The target is a DUF4878 domain-containing protein from Bacillaceae.

Target sequence: MAILCVLAAWFVHSISKSEQEQVIDKFYKSEQEGDFGSSWNLFHSSMKDRFSKNAYVTERSHIYMGHFGVQTFDYEIGNMKKIDDWQNPGTSQKETVYQTEVKLLFKSKFGTFSILQKVYVVKEKEKWVVLWEYENR

Starting nanobody, numbered sequentially rather than by an antibody scheme: QVQLVESGGGLVQPRGSLRLSCAASGFTLSYHVTSWYRQAPGKEREMVSTIFFLPFSINYSDSVKGRFTISRDNAKNTVYLHMNSLKPEDTAVYYCNAPSHRGDPWGQGTQVTVSS

Here is the predicted structure of the unmutated complex.
């Protein structure tokens, strides 16, 4: 009884930790492959409300694949940080979220450059979804 | 008609400062990736700084890190390049650029000359 409960708790804990990383990896693999529709599907609803799927796919394809001339990029997912009592801007409710930084390396026609992206993984309607920062002014 | 107009260039002494402006008309800069590039005579155009909209992120070339700051004023539909600690090797024509699916507009450039 006690041994099986400990093993079950350990297994659930292991699965829970990997779910957040899995969704980030799925998101960035889709971006890496130029499948911006699949990555868009993983966004938090606030992102989807601000940026339609068609607009997101069209603009990202043009900017990265056209203007910068990149077919792909390398990425590295940083350490995941758990944030308790994160304030959802829309509701005054607090929730637990996960934050990481993802480093991307681009070989563009204007030279090689890297950027560091802050990424939140937020639970929405029983799914872990991706939330990016954007300037909303 | 989508347009970008650079301004703020001029002659400045070493260690001086300038603020370049890139004003947009016909579209909204806050929803675009906006870059500053520069080109000295006889050289290729090089990236100086880029402000990314989605996700929000800022990149600087190694040659300008710590001396230049890119910023955006959405109310004025304008991107700035604050240049400090200027050196003679910063002498160039500076261009802003904001690509989108509707076009890849470039401004006509503004000359920055740092006296030696």
């Amino acid at each position: 009884m006690a041994i099986l409960c400990v093993l079950a708790a350990w297994f659930v804990h292991s699965i829970s930790k990997s779910e957040q990383e899995q969704v980030i990896d799925k998101f960035y693999k889709s971006e890496q492959e130029g499948d911006f529709g699949s990555s868009w599907n993983l966004f938090h609803s606030s992102m989807k409300d601000r940026f339609s799927k068609n607009a997101y796919v069209t603009e990202r394809s043009h900017i990265y694949m056209g203007h910068f001339g990149v077919q792909t990029f390398d990425y590295e997912i940083g350490n995941m940080k758990k944030i308790d009592d994160w304030q959802n801007p829309g509701t005054s409710q607090k929730e637990t979220v996960y934050q990481t930084e993802v480093k991307l390396l681009f070989k563009s026609k204007f030279g090689t450059f890297s950027i560091l992206q802050k990424v939140y993984v937020v639970k929405e309607k029983e799914k872990w979804v991706v939330l990016w920062e954007y300037e909303n002014r | 008609q989508v347009q970008l107009v650079e301004s703020g260039g001029g002659l400045v002494q070493p260690r001086g400062s300038l603020r370049l402006s890139c004003a947009a008309s016909g579209f909204t800069l806050s929803y675009h990736v906006t870059s500053w590039y520069r080109q000295a005579p006889g050289k290729e155009r090089e990236m100086v700084s880029t402000i990314f909209f989605l996700p929000f992120s800022i990149n600087y070339s190694d040659s300008v890190k710590g001396r230049f700051t890119i910023s955006r004023d959405n109310a004025k539909n304008t991107v700035y390049l604050h240049m400090n600690s200027l050196k003679p090797e910063d002498t160039a024509v500076y261009y802003c650029n904001a690509p989108s699916h509707r076009g890849d507009p470039w401004g006509q450039g503004t000359q920055v000359t740092v006296s030696s």

Every structure and every effect on binding described here is a computational prediction, not a measurement.

What happens when the binder's CDR3 takes the substitution glycine 103 to serine?

Result: The candidate comes out ahead of the starting design in the prediction and becomes the incumbent, the design on which the next candidate is built. Either residue only grazes target His62, so local contacts do not explain the gain. Elsewhere, binder Met47 gains a backbone hydrogen bond with target Phe110, which may contribute.

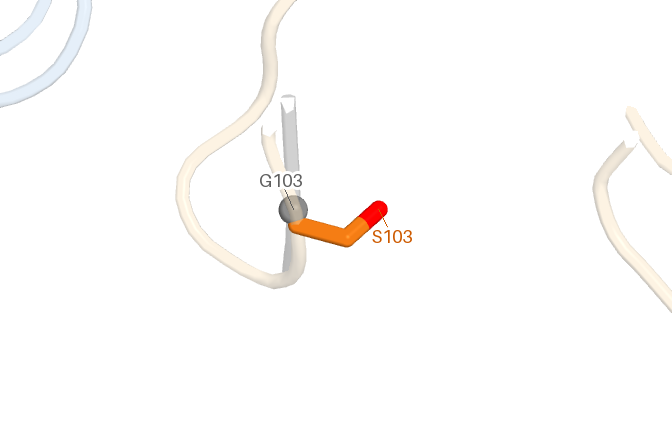
Glycine 103 to serine, with no target residue near enough to draw; close-ups show the old side chain in gray, the new in orange and target residues in blue. Throughout, dashed lines are the polar contacts of just the one model drawn; the text goes by what most predictions agree on, which may be fewer bonds.

How does the binder fare with tyrosine 31 to arginine in CDR1 plus proline 55 to phenylalanine in CDR2?

Result: The prediction puts this pair far behind, and the incumbent stays. Binder Tyr31 brushes target Arg50, whereas arginine finds no lasting partner. Binder Phe55 lies against target Gln117 and Trp132, as proline does. Binder Asn74 gains a hydrogen bond to target Glu135, but binder Val33 loses target Phe68, and binder Phe52 loses target Tyr64 and Phe113. Either substitution could be responsible.

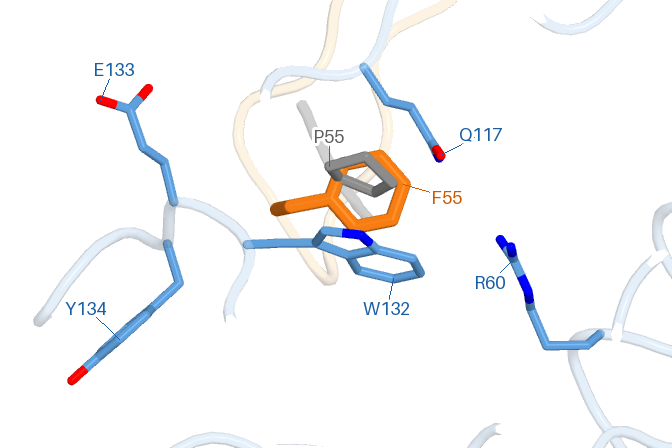
Proline 55 to phenylalanine, with target Arg60, Gln117 and Trp132.

What does aspartate 104 to asparagine do in CDR3?

Result: It comes out far behind in the prediction and is dropped. Binder Asp104 hydrogen-bonds to target His67, while asparagine keeps no stable contact. Binder Val33 and Ser35 pick up contacts with that histidine, but some packing against target Phe68 and Phe113 disappears. Since the two side chains are similar in size, the charged carboxylate is probably the better partner for the histidine.

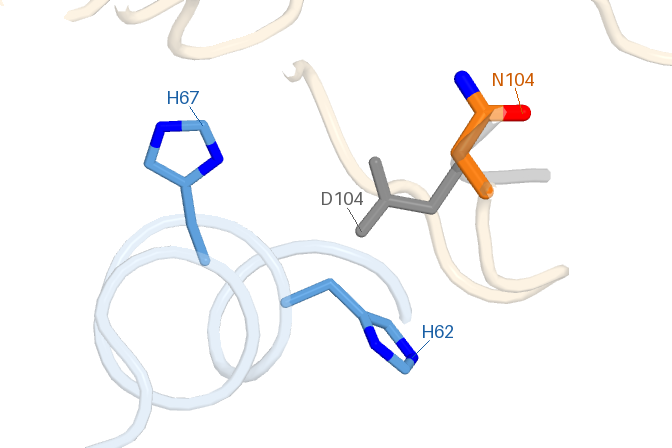
Aspartate 104 to asparagine, with target His62 and His67.

What about phenylalanine 52 to serine in CDR2?

Result: This candidate lands far behind in the prediction, leaving the incumbent in place. The binder's phenylalanine nestles among target Tyr64, Phe68, Phe113 and Ile115, and serine holds on to none of them. A small polar side chain probably leaves this hydrophobic patch poorly filled.

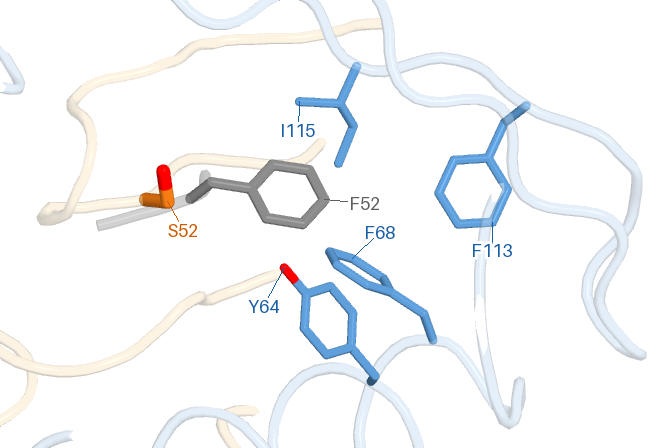
Phenylalanine 52 to serine, with target Tyr64, Phe68, Phe113 and Ile115.

How does asparagine 97 to histidine, in CDR3, compare?

Result: In the prediction it comes out behind, so asparagine stays. Binder Asn97 hydrogen-bonds to target His67, whereas the bulkier histidine only rests against it. Binder Tyr37 also loses its hydrogen bond to that residue, suggesting that ring packing is a poor replacement for this polar network.

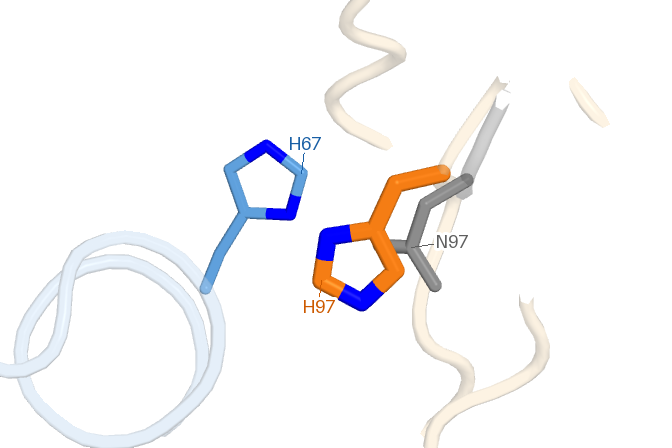
Asparagine 97 to histidine, with target His67.

What follows from proline 55 to glutamate in CDR2?

Result: The candidate falls behind in the prediction and is set aside. Glutamate keeps proline's packing against target Gln117 and Trp132, adding a hydrogen bond to the former and a salt bridge with target Arg60. However, binder Phe52 loses target Tyr64, binder Phe53 loses target Phe51, and the backbone bond from binder Met47 to target Phe110 goes. Proline's rigid ring may maintain a loop shape worth more than the new polar contacts.

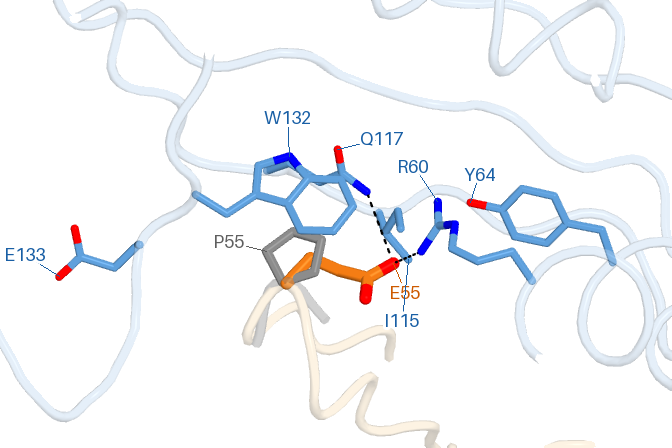
Proline 55 to glutamate, with target Arg60, Gln117 and Trp132.

What if CDR1 takes both tyrosine 31 to asparagine and serine 35 to arginine?

Result: Together they come out far behind in the prediction, and neither is kept. In the incumbent, Tyr31 and Ser35 make only glancing contact with target Arg50 and Phe68, respectively. The candidate cannot be placed reliably on the target, so its contacts are unknown. Arginine may be too large for position 35, but its effect is not isolated.

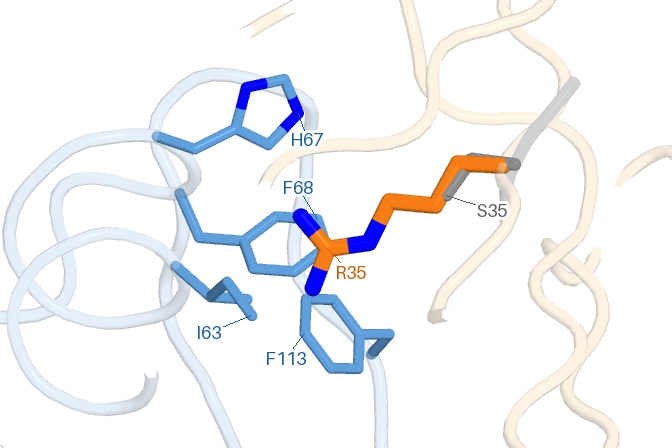
Serine 35 to arginine, laid onto the incumbent's pose, with target Ile63, His67, Phe68 and Phe113.

Where does phenylalanine 52 to methionine, in CDR2, leave the design?

Result: It comes out ahead in the prediction and becomes the incumbent. Methionine keeps contact with target Phe68 and Ile115 while giving up Tyr64 and Phe113. Binder Val33 and Ser35 now engage target His67, although binder Tyr37 and Asn59 lose hydrogen bonds. A flexible hydrophobic chain may fit this patch better than a rigid ring. The new histidine contacts alone are an unlikely explanation, because they also appear with serine at position 52.

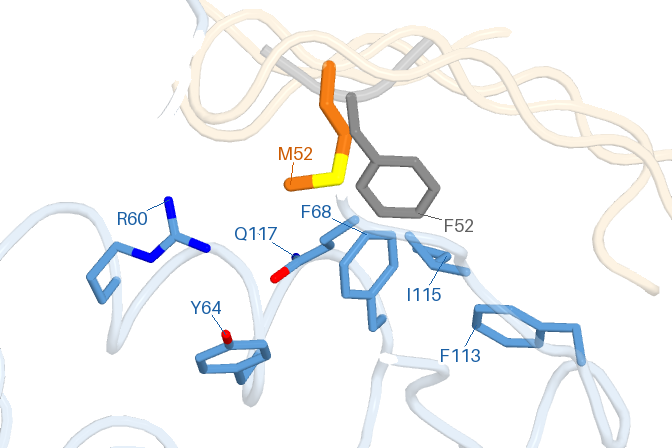
Phenylalanine 52 to methionine, with target Tyr64, Phe68, Phe113 and Ile115.

How do histidine 32 to valine in CDR1 and proline 55 to leucine in CDR2 fare together?

Result: The prediction places them far behind, and the incumbent stands. Binder His32 has no consistent target partner, while Pro55 sits against target Gln117 and Trp132. No trustworthy arrangement of the new complex emerges. Losing proline is a plausible cause, given the earlier substitutions there, but valine may contribute too.

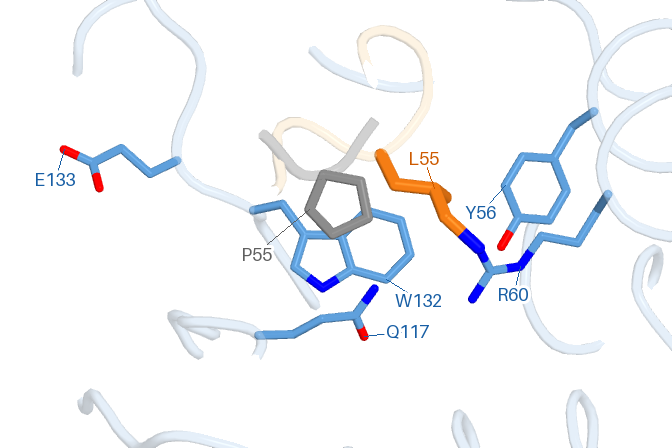
Proline 55 to leucine, with target Tyr56, Arg60, Gln117 and Trp132.

What comes of phenylalanine 53 to leucine with phenylalanine 56 to valine, both in CDR2?

Result: The candidate comes out about level in the prediction, so the incumbent is retained. Binder position 53 trades packing against target Phe51 and Tyr134 for packing and a backbone hydrogen bond with target Glu135. Binder Val56 preserves the backbone bond to target Glu133 and the packing against Tyr134 and Glu135. Neither binder ring seems essential, perhaps because backbone pairing tolerates different side chains.

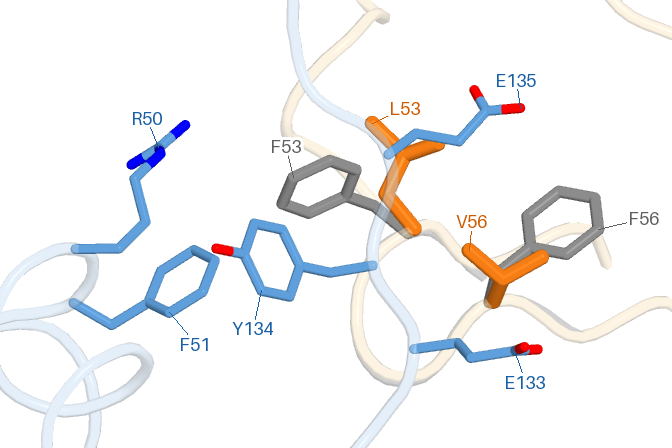
Phenylalanine 53 to leucine and phenylalanine 56 to valine, with target Phe51, Glu133, Tyr134 and Glu135.

What is the effect of leucine 54 to alanine in CDR2?

Result: Alanine comes out behind in the prediction and is not adopted. Binder Leu54 reaches target Phe51, Tyr56, Trp132 and Tyr134. Alanine retains the backbone hydrogen bond to target Arg60 but loses both tyrosines, so leucine's longer, branched chain probably fills this aromatic pocket better.

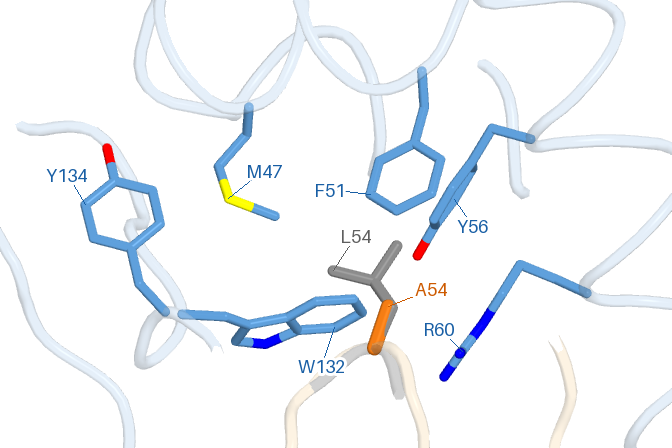
Leucine 54 to alanine, with target Phe51, Tyr56, Arg60, Trp132 and Tyr134.

What if serine 35 to glycine in CDR1 accompanies phenylalanine 53 to proline in CDR2?

Result: This pair moves ahead in the prediction, and both substitutions join the incumbent. Glycine gives up serine's hydrogen bond and packing with target His67. Proline only skims target Tyr134 and Glu135, where phenylalanine presses against Phe51 and Tyr134. Meanwhile, binder Tyr37 regains its hydrogen bond to the side chain of target His67, binder Pro99 meets target Ile63, and the backbone of binder Ser100 bonds to target His62. The benefit may come from the loops settling differently, and neither substitution can be credited alone.

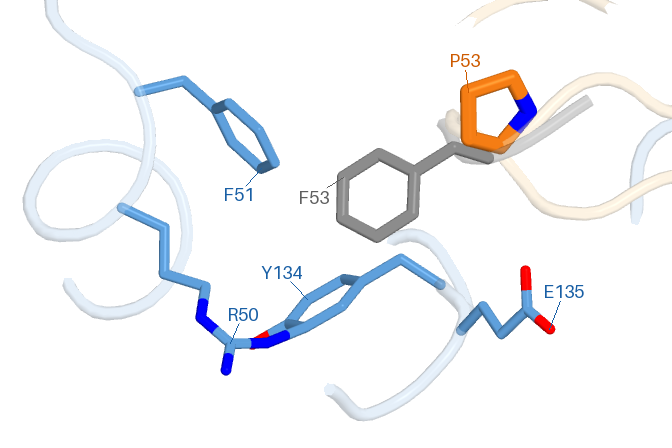
Phenylalanine 53 to proline, with target Arg50, Phe51, Tyr134 and Glu135.

How does the design respond to aspartate 104 to glycine in CDR3?

Result: It drops far behind in the prediction, and aspartate stays. Glycine has no side chain to maintain the hydrogen bond to target His67. Binder Pro99 also loses target Ile63, and binder His101 loses its packing against target Thr58 and its hydrogen bond to Glu59. As with asparagine, this suggests that the carboxylate is an important anchor.

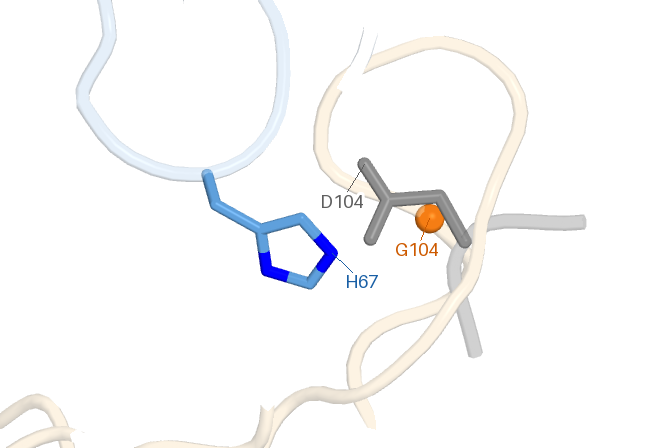
Aspartate 104 to glycine, with target His67.

What happens with proline 55 to glutamine in CDR2?

Result: The prediction leaves it far behind, with the incumbent unchanged. Glutamine keeps the packing against target Gln117 and Trp132 and adds hydrogen bonds to target Arg60, Tyr64 and Gln117. Yet its neighbours lose backbone hydrogen bonds: binder Leu54 to target Arg60, and binder Phe56 to target Glu133. This again points to proline holding the loop in shape.

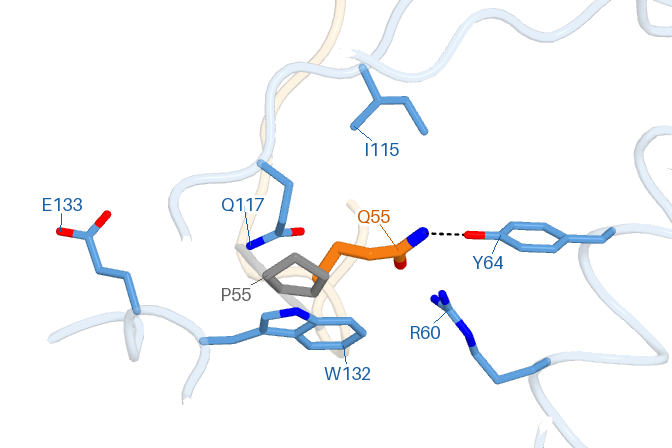
Proline 55 to glutamine, with target Arg60, Tyr64, Gln117, Trp132 and Glu133.

What does histidine 101 to glycine do in CDR3?

Result: Glycine comes out behind in the prediction, so histidine is kept. Binder His101 lies along target Thr58, Glu59 and His62 and hydrogen-bonds to the glutamate. Glycine scarcely reaches the latter two, and the lost cover on this polar helix face probably explains the decline.

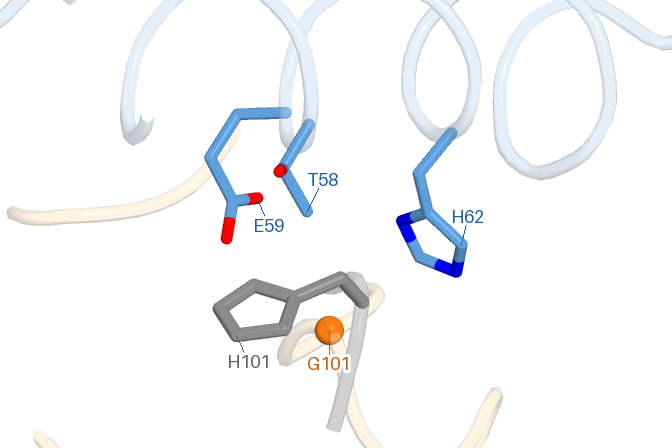
Histidine 101 to glycine, with target Thr58, Glu59 and His62.

The best design overall carries serine 35 to glycine, phenylalanine 52 to methionine, phenylalanine 53 to proline and glycine 103 to serine. It comes out far ahead of the starting nanobody in the prediction, with a confidently modelled interface.

Final sequence: QVQLVESGGGLVQPRGSLRLSCAASGFTLSYHVTGWYRQAPGKEREMVSTIMPLPFSINYSDSVKGRFTISRDNAKNTVYLHMNSLKPEDTAVYYCNAPSHRSDPWGQGTQVTVSS

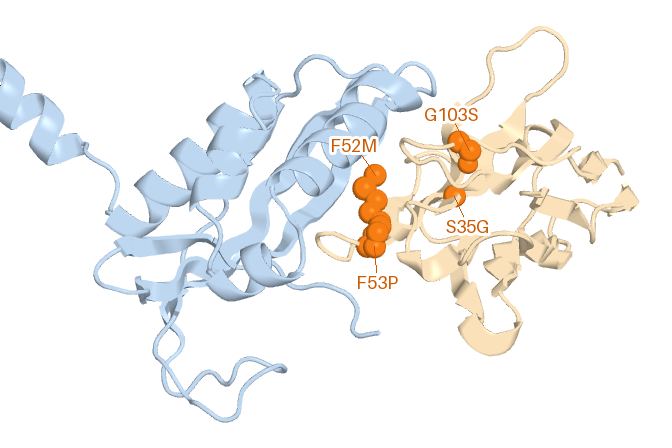
The whole final complex, with the target in pale blue, the binder in pale orange and side chains that differ from the start as orange spheres.

In CDR2, the predictions favor a sizeable hydrophobic residue at position 52 against target Phe68 and Ile115, with methionine the best of those tried. They also favor leucine at 54 in the target's aromatic pocket and proline at 55 against target Gln117 and Trp132. Binder positions 53 and 56 appear more tolerant, with 56 pairing through its backbone with target Glu133.

Along the target's helix, the predictions favor hydrogen-bonding side chains: binder Asp104 for target His67, binder His101 for target Glu59, and asparagine over histidine at binder position 97. The binder's framework residues Tyr37, Met47 and Trp106 also contact target Phe110 in the final model, though no candidate tests them.

The predictions weigh against small residues at binder positions 52, 54 and 101, against removing the carboxylate at 104, and against replacing Pro55, even when the replacement makes more contacts of its own.